Fitting an antibody to a Vibrionaceae VOC domain protein

The site on this VOC domain-containing protein from Vibrionaceae posed a mixed chemical problem. Phenylalanines and prolines offered greasy surfaces to cover, but nearby acidic and basic side chains needed water or polar partners.

Target sequence: MKDITTTWQFDHLSVFSREEDETLLKLATVLGLHQGKRPAFPFPGRWFYQGKDALLHVVDVEDEAQVKLNHVAFRSEIPANRLMAKLDAAGFDFTLARVPEEGVVQVFLAVGTLLIELDVPDTDMPEDIPVVRSANQLKH

Starting antibody Fv: VH: EVQLVESGGGLVQPGGSLRLSCAASGFDLLYFLTTWVRQAPGKGLEWVSYIFLEGRFKYYADSVKGRFTISRDNSKNTLYLQMNSLRAEDTAVYYCARGPVYSPSGGLDVWGQGTLVTVSS VL: DIQMTQSPSSLSASVGDRVTITCQASQDISKRLNWYQQKPGKAPKLLIYDASRLQTGVPSRFSGSGSGTDFTFTISSLQPEDIATYYCQQINEGSLTFGQGTKVEIK

Computed backbone of the complex, before any changes:
Amino acid sequence: MKDITTTWQFDHLSVFSREEDETLLKLATVLGLHQGKRPAFPFPGRWFYQGKDALLHVVDVEDEAQVKLNHVAFRSEIPANRLMAKLDAAGFDFTLARVPEEGVVQVFLAVGTLLIELDVPDTDMPEDIPVVRSANQLKH
Amino acid sequence: EVQLVESGGGLVQPGGSLRLSCAASGFDLLYFLTTWVRQAPGKGLEWVSYIFLEGRFKYYADSVKGRFTISRDNSKNTLYLQMNSLRAEDTAVYYCARGPVYSPSGGLDVWGQGTLVTVSS
Amino acid sequence: DIQMTQSPSSLSASVGDRVTITCQASQDISKRLNWYQQKPGKAPKLLIYDASRLQTGVPSRFSGSGSGTDFTFTISSLQPEDIATYYCQQINEGSLTFGQGTKVEIK
Repeated sequence: MKDITTTWQFDHLSVFSREEDETLLKLATVLGLHQGKRPAFPFPGRWFYQGKDALLHVVDVEDEAQVKLNHVAFRSEIPANRLMAKLDAAGFDFTLARVPEEGVVQVFLAVGTLLIELDVPDTDMPEDIPVVRSANQLKH
Repeated sequence: EVQLVESGGGLVQPGGSLRLSCAASGFDLLYFLTTWVRQAPGKGLEWVSYIFLEGRFKYYADSVKGRFTISRDNSKNTLYLQMNSLRAEDTAVYYCARGPVYSPSGGLDVWGQGTLVTVSS
Repeated sequence: DIQMTQSPSSLSASVGDRVTITCQASQDISKRLNWYQQKPGKAPKLLIYDASRLQTGVPSRFSGSGSGTDFTFTISSLQPEDIATYYCQQINEGSLTFGQGTKVEIK
């Protein structure tokens, strides 16, 4: 039986940082986070964990003097198809990316200059793969 | 409709320069890895360059390093390839393509139709 | 740099035949491998991503498998419209490479 009651949880914060920035590493230590496994993205980075949860995702860059916010992510058990319908009804433009090894669809949208990632199970999707989707594209 | 359209190809002499453009419609380039891939007549696909994450990462095939520069203008939703010091072996159809940033495989799910660059005396 | 070696370079088969194309990476790339179809005079089209996942709108006769260095692409029952050249492609940090291609023809 599907649980029809769904809630959203914080998933992770993503930042851009120089690899040698020791302030970020000190903060990770204060928070009790430890570096762990990261999917092999086509860009360098480090993931920091509390237990099994990768709470801080770092993209390693050379062009930032200071740590800079990339995005904030939330997760839920809402099916990806239903989330997309809700976002469309609310008039949001969004982008999809599938993460097959995790069984997850990532939904990206902007609120002003803030990038939001919404992670949901890859269930009830049409046979889609990572695809940008905007409210205008649904008018086929 | 999601679409990429290349332009700016043509005939150019060795040592010359050319700028290719790739106009995106139906989506924002900002959220994608975007790439140039070329194909010489009768040959296979050869990656040229890709750019993503606000231009923070720009990478080039060894064959074009120092001669080609990839860039994007997000306000115009357009990808560019500046090609300098062109050589006969740069003769090819040039495609632009996009793929997801936050997916490990980066599958290029949208391609343009290509623009022909001919480098000949 | 990661080299992608594709086999065979060409093949001929009859309609209804099972076709198998292989791709070997010079180092472990996990499942970061994609397969493309290019019909004559057209841009490439993504068929398979993450080694084995089917792109939207791609017929189920196409499939992929593998992990690490050895990957296989299969057409379970070759159709006339499958005449094309097929490419594997990897992406890694600072590297994106295609195999040399496999031309598939009908006998």

All structures and changes in binding were computed, not measured. H: and L: mark the antibody's heavy and light chains, each numbered sequentially, and unprefixed residue numbers belong to the target. Each step was compared with the template, the best design up to then.

1. We began with H:Tyr31 to Val, H:Phe32 to Tyr, H:Phe57 to Trp and H:Pro104 to Leu. The first two positions had touched Thr95, H:Phe57 had covered Phe43, Pro44, Val59 and Val61, and H:Pro104 had met Pro39 and Phe41. The predicted effect was a large impairment. No reliable pose emerged, so blame could not be apportioned.

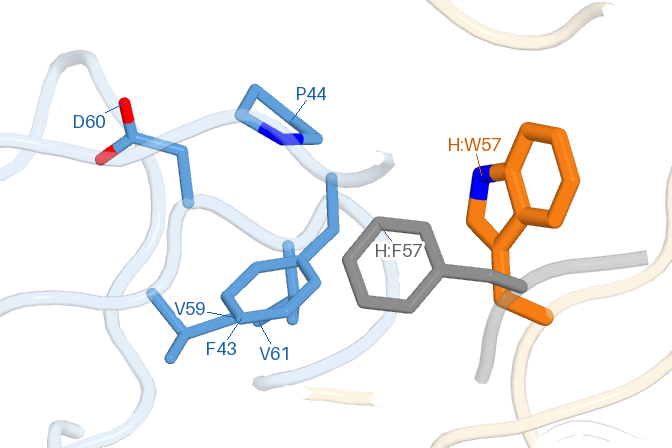
H:Phe57 to Trp, overlaid on the template's pose near Phe43, Pro44, Val59 and Val61, with the old side chain gray, the new orange and the target blue. Dashes in these pictures mark polar contacts in a single prediction; the text counts only contacts that most of the models share.

2. H:Asp109 to Phe changed a CDR-H3 residue that grazed Val131. Our calculations indicated that this disfavored complex formation. The variant's placement was too uncertain to show why.

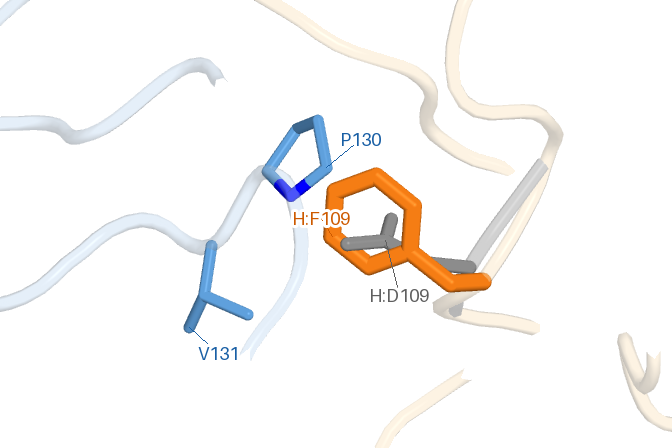
H:Asp109 to Phe, overlaid on the template's pose near Pro130 and Val131.

3. Next came H:Phe27 to Ile, H:Leu33 to Trp, L:Ser30 to Glu and L:Arg32 to Gln. H:Phe27 had rested on Val132, H:Leu33 had brushed Pro42, L:Ser30 had lacked a partner, and L:Arg32 had touched Ala40. As a result of these replacements, predicted affinity decreased. Again, there was no dependable pose to interpret.

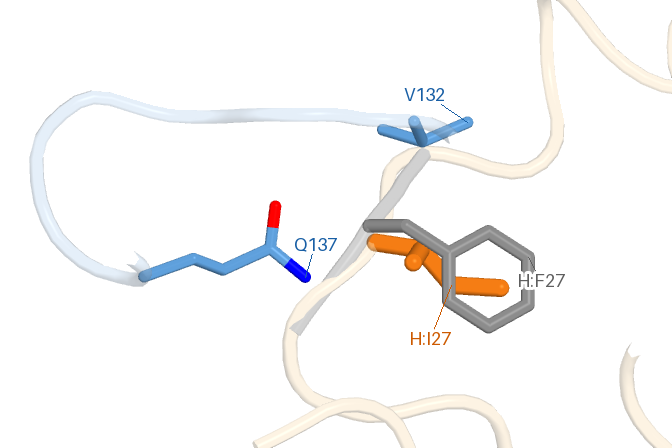
H:Phe27 to Ile, overlaid on the template's pose near Val132 and Gln137.

4. L:Asn92 to Tyr altered a CDR-L3 residue just within reach of Pro42. The modelled complex formed about as readily. The ring found no lasting partner, and the template stayed.

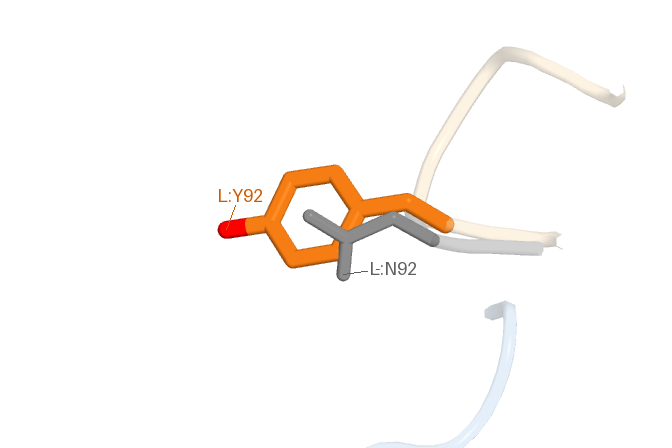
L:Asn92 to Tyr, with no target residue close enough to draw.

5. H:Gly107 to Gln added a side chain at a CDR-H3 position with no regular contact. The computed verdict was a probable improvement, making this the template. The glutamine lay against Pro100, while L:Glu93 gained Pro42. Its methylenes plausibly covered proline surface that glycine could not reach.

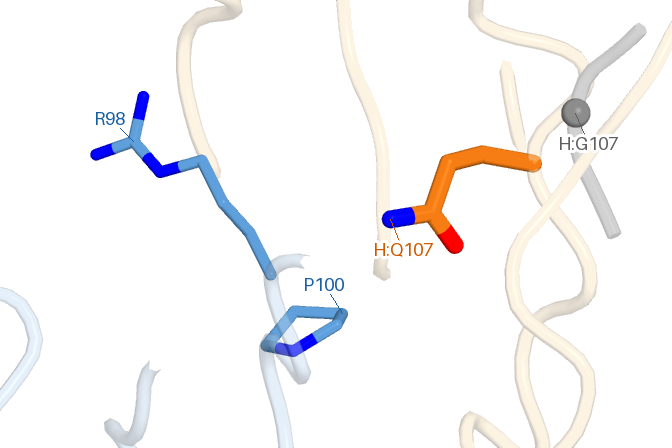
H:Gly107 to Gln, beside Arg98 and Pro100.

6. H:Pro100 to Leu changed a CDR-H3 residue that skimmed Ala97 and Arg98. Our calculations indicated that it disfavored binding. The leucine reached Val131 and the pose moved, pairing H:Glu54 with Lys68 but separating H:Tyr31 from Thr95 and Phe108. Proline's rigidity may have held the loop in register.

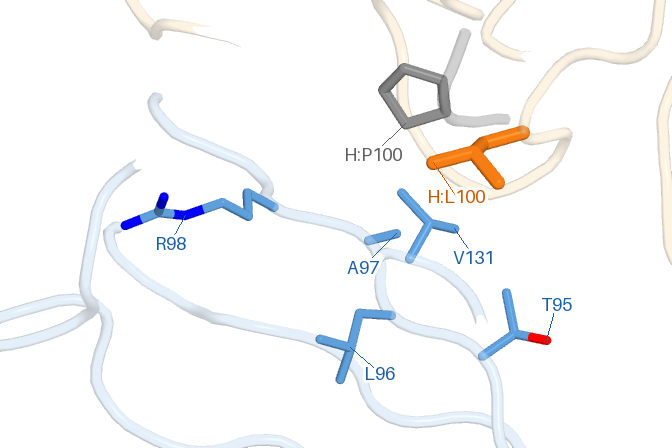
H:Pro100 to Leu, near Thr95, Ala97, Arg98 and Val131.

7. This step combined H:Phe52 to Ile, H:Pro104 to Tyr, L:Ser30 to Asp and L:Ile91 to Tyr. H:Phe52 had touched Phe43; H:Pro104 had spanned Pro39, Ala40, Phe41 and Glu101; L:Ser30 had been free; and L:Ile91 had met Pro42. Predicted affinity fell sharply. In a displaced pose, H:Ile52 met Pro42, H:Tyr104 kept only Phe41, L:Asp30 and L:Tyr91 found nothing, and H:Tyr102 left Phe43. The new rings perhaps crowded this target loop, though neither was tested alone.

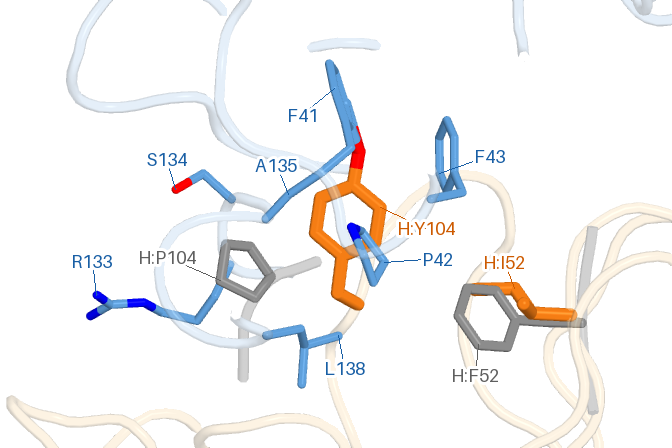
H:Pro104 to Tyr and H:Phe52 to Ile, with the old binder overlaid on the new pose near Phe41, Pro42 and Phe43.

8. H:Phe52 to Leu changed a CDR-H2 partner of Phe43. Upon this replacement, the modelled complex formed more readily, and the variant became the template. Leucine kept Phe43, while H:Leu33 and H:Tyr50 settled onto Pro42, the tyrosine also hydrogen-bonding to its backbone. Although H:Arg56 lost packing against Glu64, the smaller hydrophobe apparently let its neighbors close in.

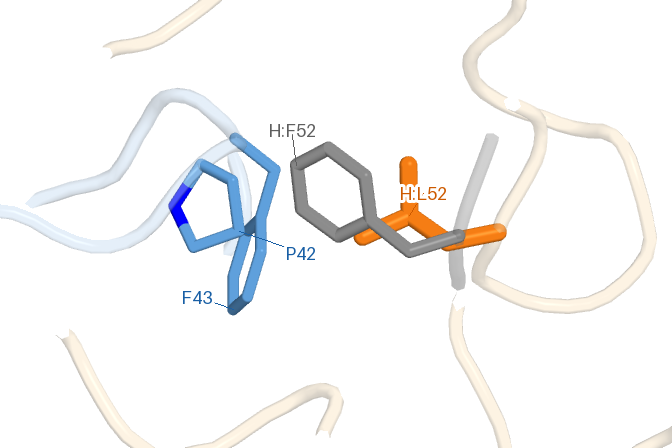
H:Phe52 to Leu, beside Pro42 and Phe43.

9. H:Asp28 to Pro changed a CDR-H1 residue without a steady partner. The prediction was a probable wash, so the template remained. Proline touched Thr95 and Val132, but H:Phe32 and H:Arg98 left Val132, possibly cancelling the gain.

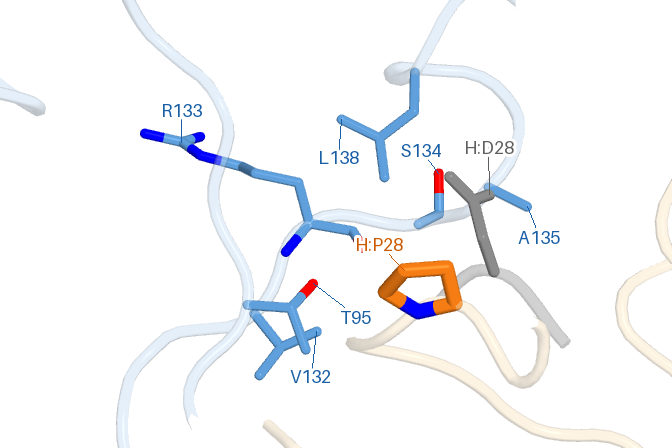
H:Asp28 to Pro, near Thr95 and Val132.

10. L:Gly94 to Lys put a charge at a CDR-L3 position that stood clear of the target. Our calculations indicated that this disfavored the complex. Lysine found no partner, and the same Val132 contacts vanished. Since step 9 had tolerated that loss, the contacts explained little; the loop may have needed glycine's flexibility.

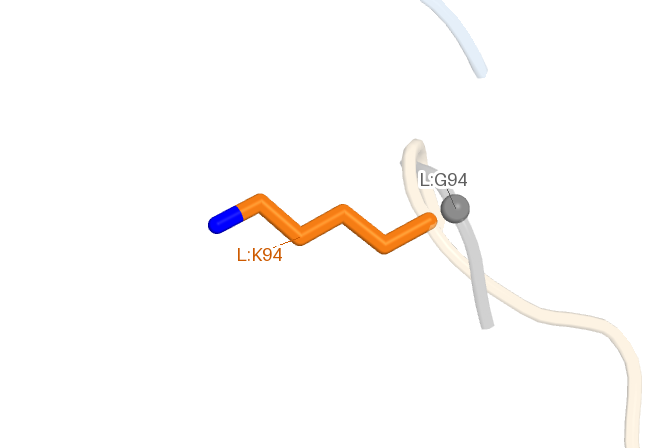
L:Gly94 to Lys, with no target residue in drawing range.

11. H:Gly26 to Arg changed a CDR-H1 residue whose backbone hydrogen-bonded to Ser134. Predicted affinity held, and so did the template. Arginine only brushed Val132, Ser134 and Asn136, and the same Val132 contacts disappeared, suggesting that this edge contributed little.

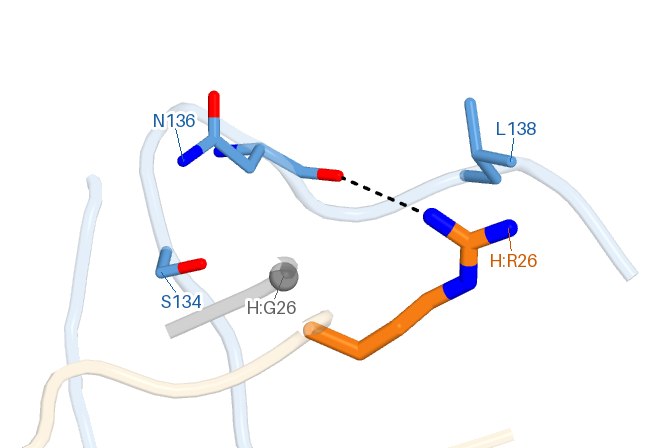
H:Gly26 to Arg, near Ser134 and Asn136.

12. We then examined H:Phe27 to Ala, H:Leu52 to Val, H:Arg56 to Thr and L:Thr56 to Arg. H:Phe27 had grazed Ser134, H:Leu52 had touched Phe43, H:Arg56 had formed salt bridges with Asp63 and Glu64, and L:Thr56 had hydrogen-bonded to the backbones of Glu127 and Ile129. The modelled complex formed less readily. H:Ala27 grazed Val132, H:Val52 kept Phe43, and H:Thr56 met Val61. L:Arg56 paired with Asp122 but approached the like-charged Arg98. Lost polar bonds were a plausible cause, though none was isolated.

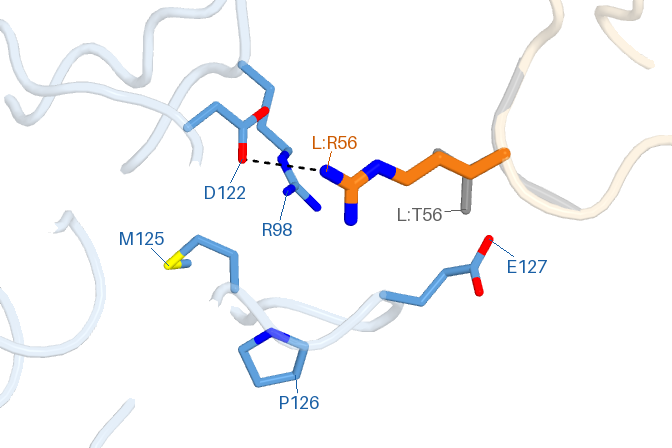
L:Thr56 to Arg, with the old binder overlaid on the new pose near Arg98, Asp122 and Glu127.

13. H:Tyr50 to Gln replaced the CDR-H2 ring that covered Pro42 and hydrogen-bonded to its backbone. The computed result was a probable impairment. Glutamine scarcely reached Pro42, and both H:Leu33 and L:Glu93 lost it. H:Tyr59 took over the hydrogen bond, suggesting that the ring's packing was what was missed.

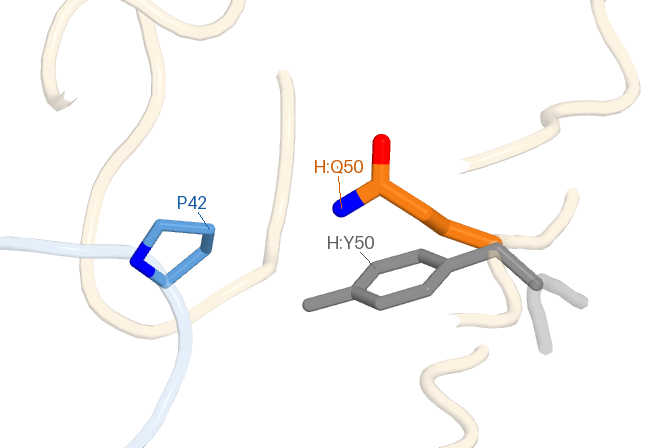
H:Tyr50 to Gln, beside Pro42.

14. This step joined H:Asp28 to Pro, H:Leu30 to Phe, H:Ser103 to Thr and L:Tyr49 to Asn. The first two had lacked steady contacts, H:Ser103 had skimmed Phe41, Arg98 and Pro100, and the framework residue L:Tyr49 had rested on Pro100 and Val131. Our calculations indicated that the set favored complex formation, and it became the template. H:Pro28 met Thr95 and Gln137, and H:Phe30 took over Leu115 from H:Tyr31. H:Thr103 and L:Asn49 hydrogen-bonded to Glu101, and L:Arg53 to its backbone. Satisfying that carboxylate plausibly helped, but only the proline had been tried alone, without predicted benefit.

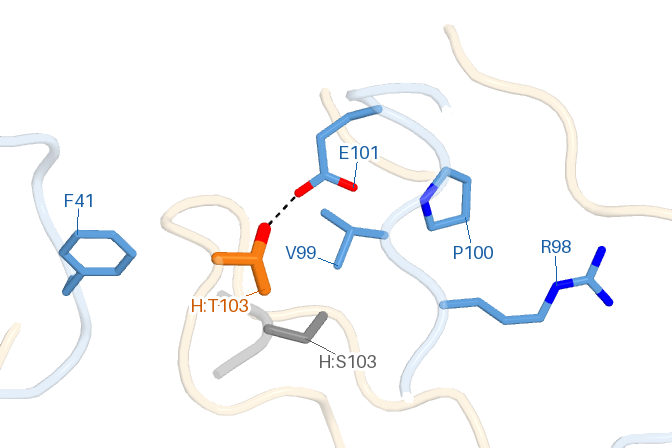
H:Ser103 to Thr, near Phe41, Pro100 and Glu101.

15. H:Pro100 to Leu returned on this template, where the proline still grazed Ala97 and Arg98. As a result, predicted affinity decreased. Leucine settled against Ala97, but H:Thr103 and H:Ser105 lost their hydrogen bonds to Glu101, which now lay near the like-charged L:Asp50. As in step 6, proline seemed to position other residues.

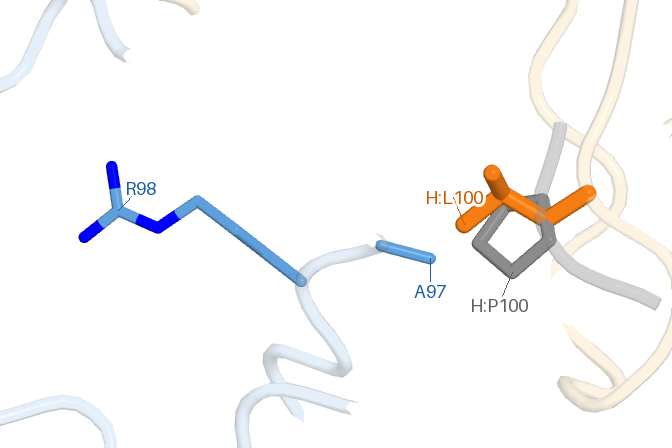
H:Pro100 to Leu, beside Ala97 and Arg98.

16. H:Tyr31 to Asp replaced a CDR-H1 ring lying against Thr95, Phe108 and Gln137. The modelled complex formed less readily. Aspartate hydrogen-bonded to Thr95 but reached neither of the others, and H:Phe30 lost Leu115. A short, charged group probably suited this largely hydrophobic patch poorly.

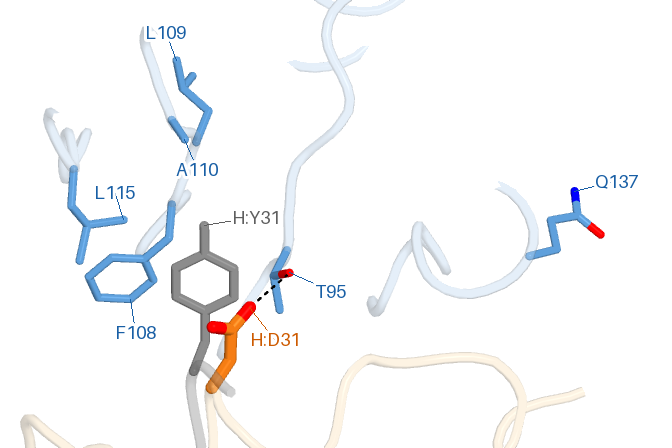
H:Tyr31 to Asp, near Thr95, Phe108, Leu115 and Gln137.

The best design came from step 14 and carried the replacements of steps 5 and 8 as well. It was predicted to bind far better than the start, in a confidently modelled pose.

Final design: VH: EVQLVESGGGLVQPGGSLRLSCAASGFPLFYFLTTWVRQAPGKGLEWVSYILLEGRFKYYADSVKGRFTISRDNSKNTLYLQMNSLRAEDTAVYYCARGPVYTPSGQLDVWGQGTLVTVSS VL: DIQMTQSPSSLSASVGDRVTITCQASQDISKRLNWYQQKPGKAPKLLINDASRLQTGVPSRFSGSGSGTDFTFTISSLQPEDIATYYCQQINEGSLTFGQGTKVEIK

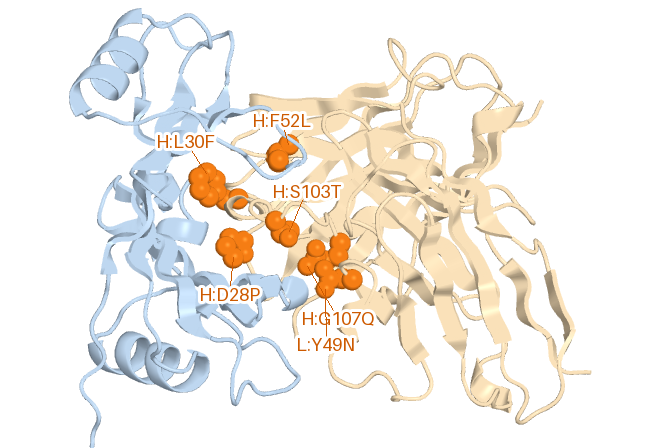
The final complex, with the target pale blue, the binder pale orange and side chains that differ from the start as orange spheres.

What did this target want? The predictions favored a close hydrophobic fit around Pro42 and Phe43, with leucine at H:52 and tyrosine at H:50. H:Leu53, H:Phe57, H:Tyr102 and L:Ile91 completed that cover, and H:Pro104 lay along Pro39 to Phe41, although these were never varied alone. An aromatic ring at H:31 suited Thr95 and Phe108, with H:Phe30 alongside on Leu115.

The favored design met the acids with neutral donors at H:103, H:105 and L:49 for Glu101, and with H:Arg56 for Glu64. Glutamine was preferred to glycine at H:107, though it was no longer a clear contact in the final model. The predictions argued against leucine in place of H:Pro100, phenylalanine at H:109, lysine at L:94, and trading the rings at H:31 or H:50 for smaller polar groups.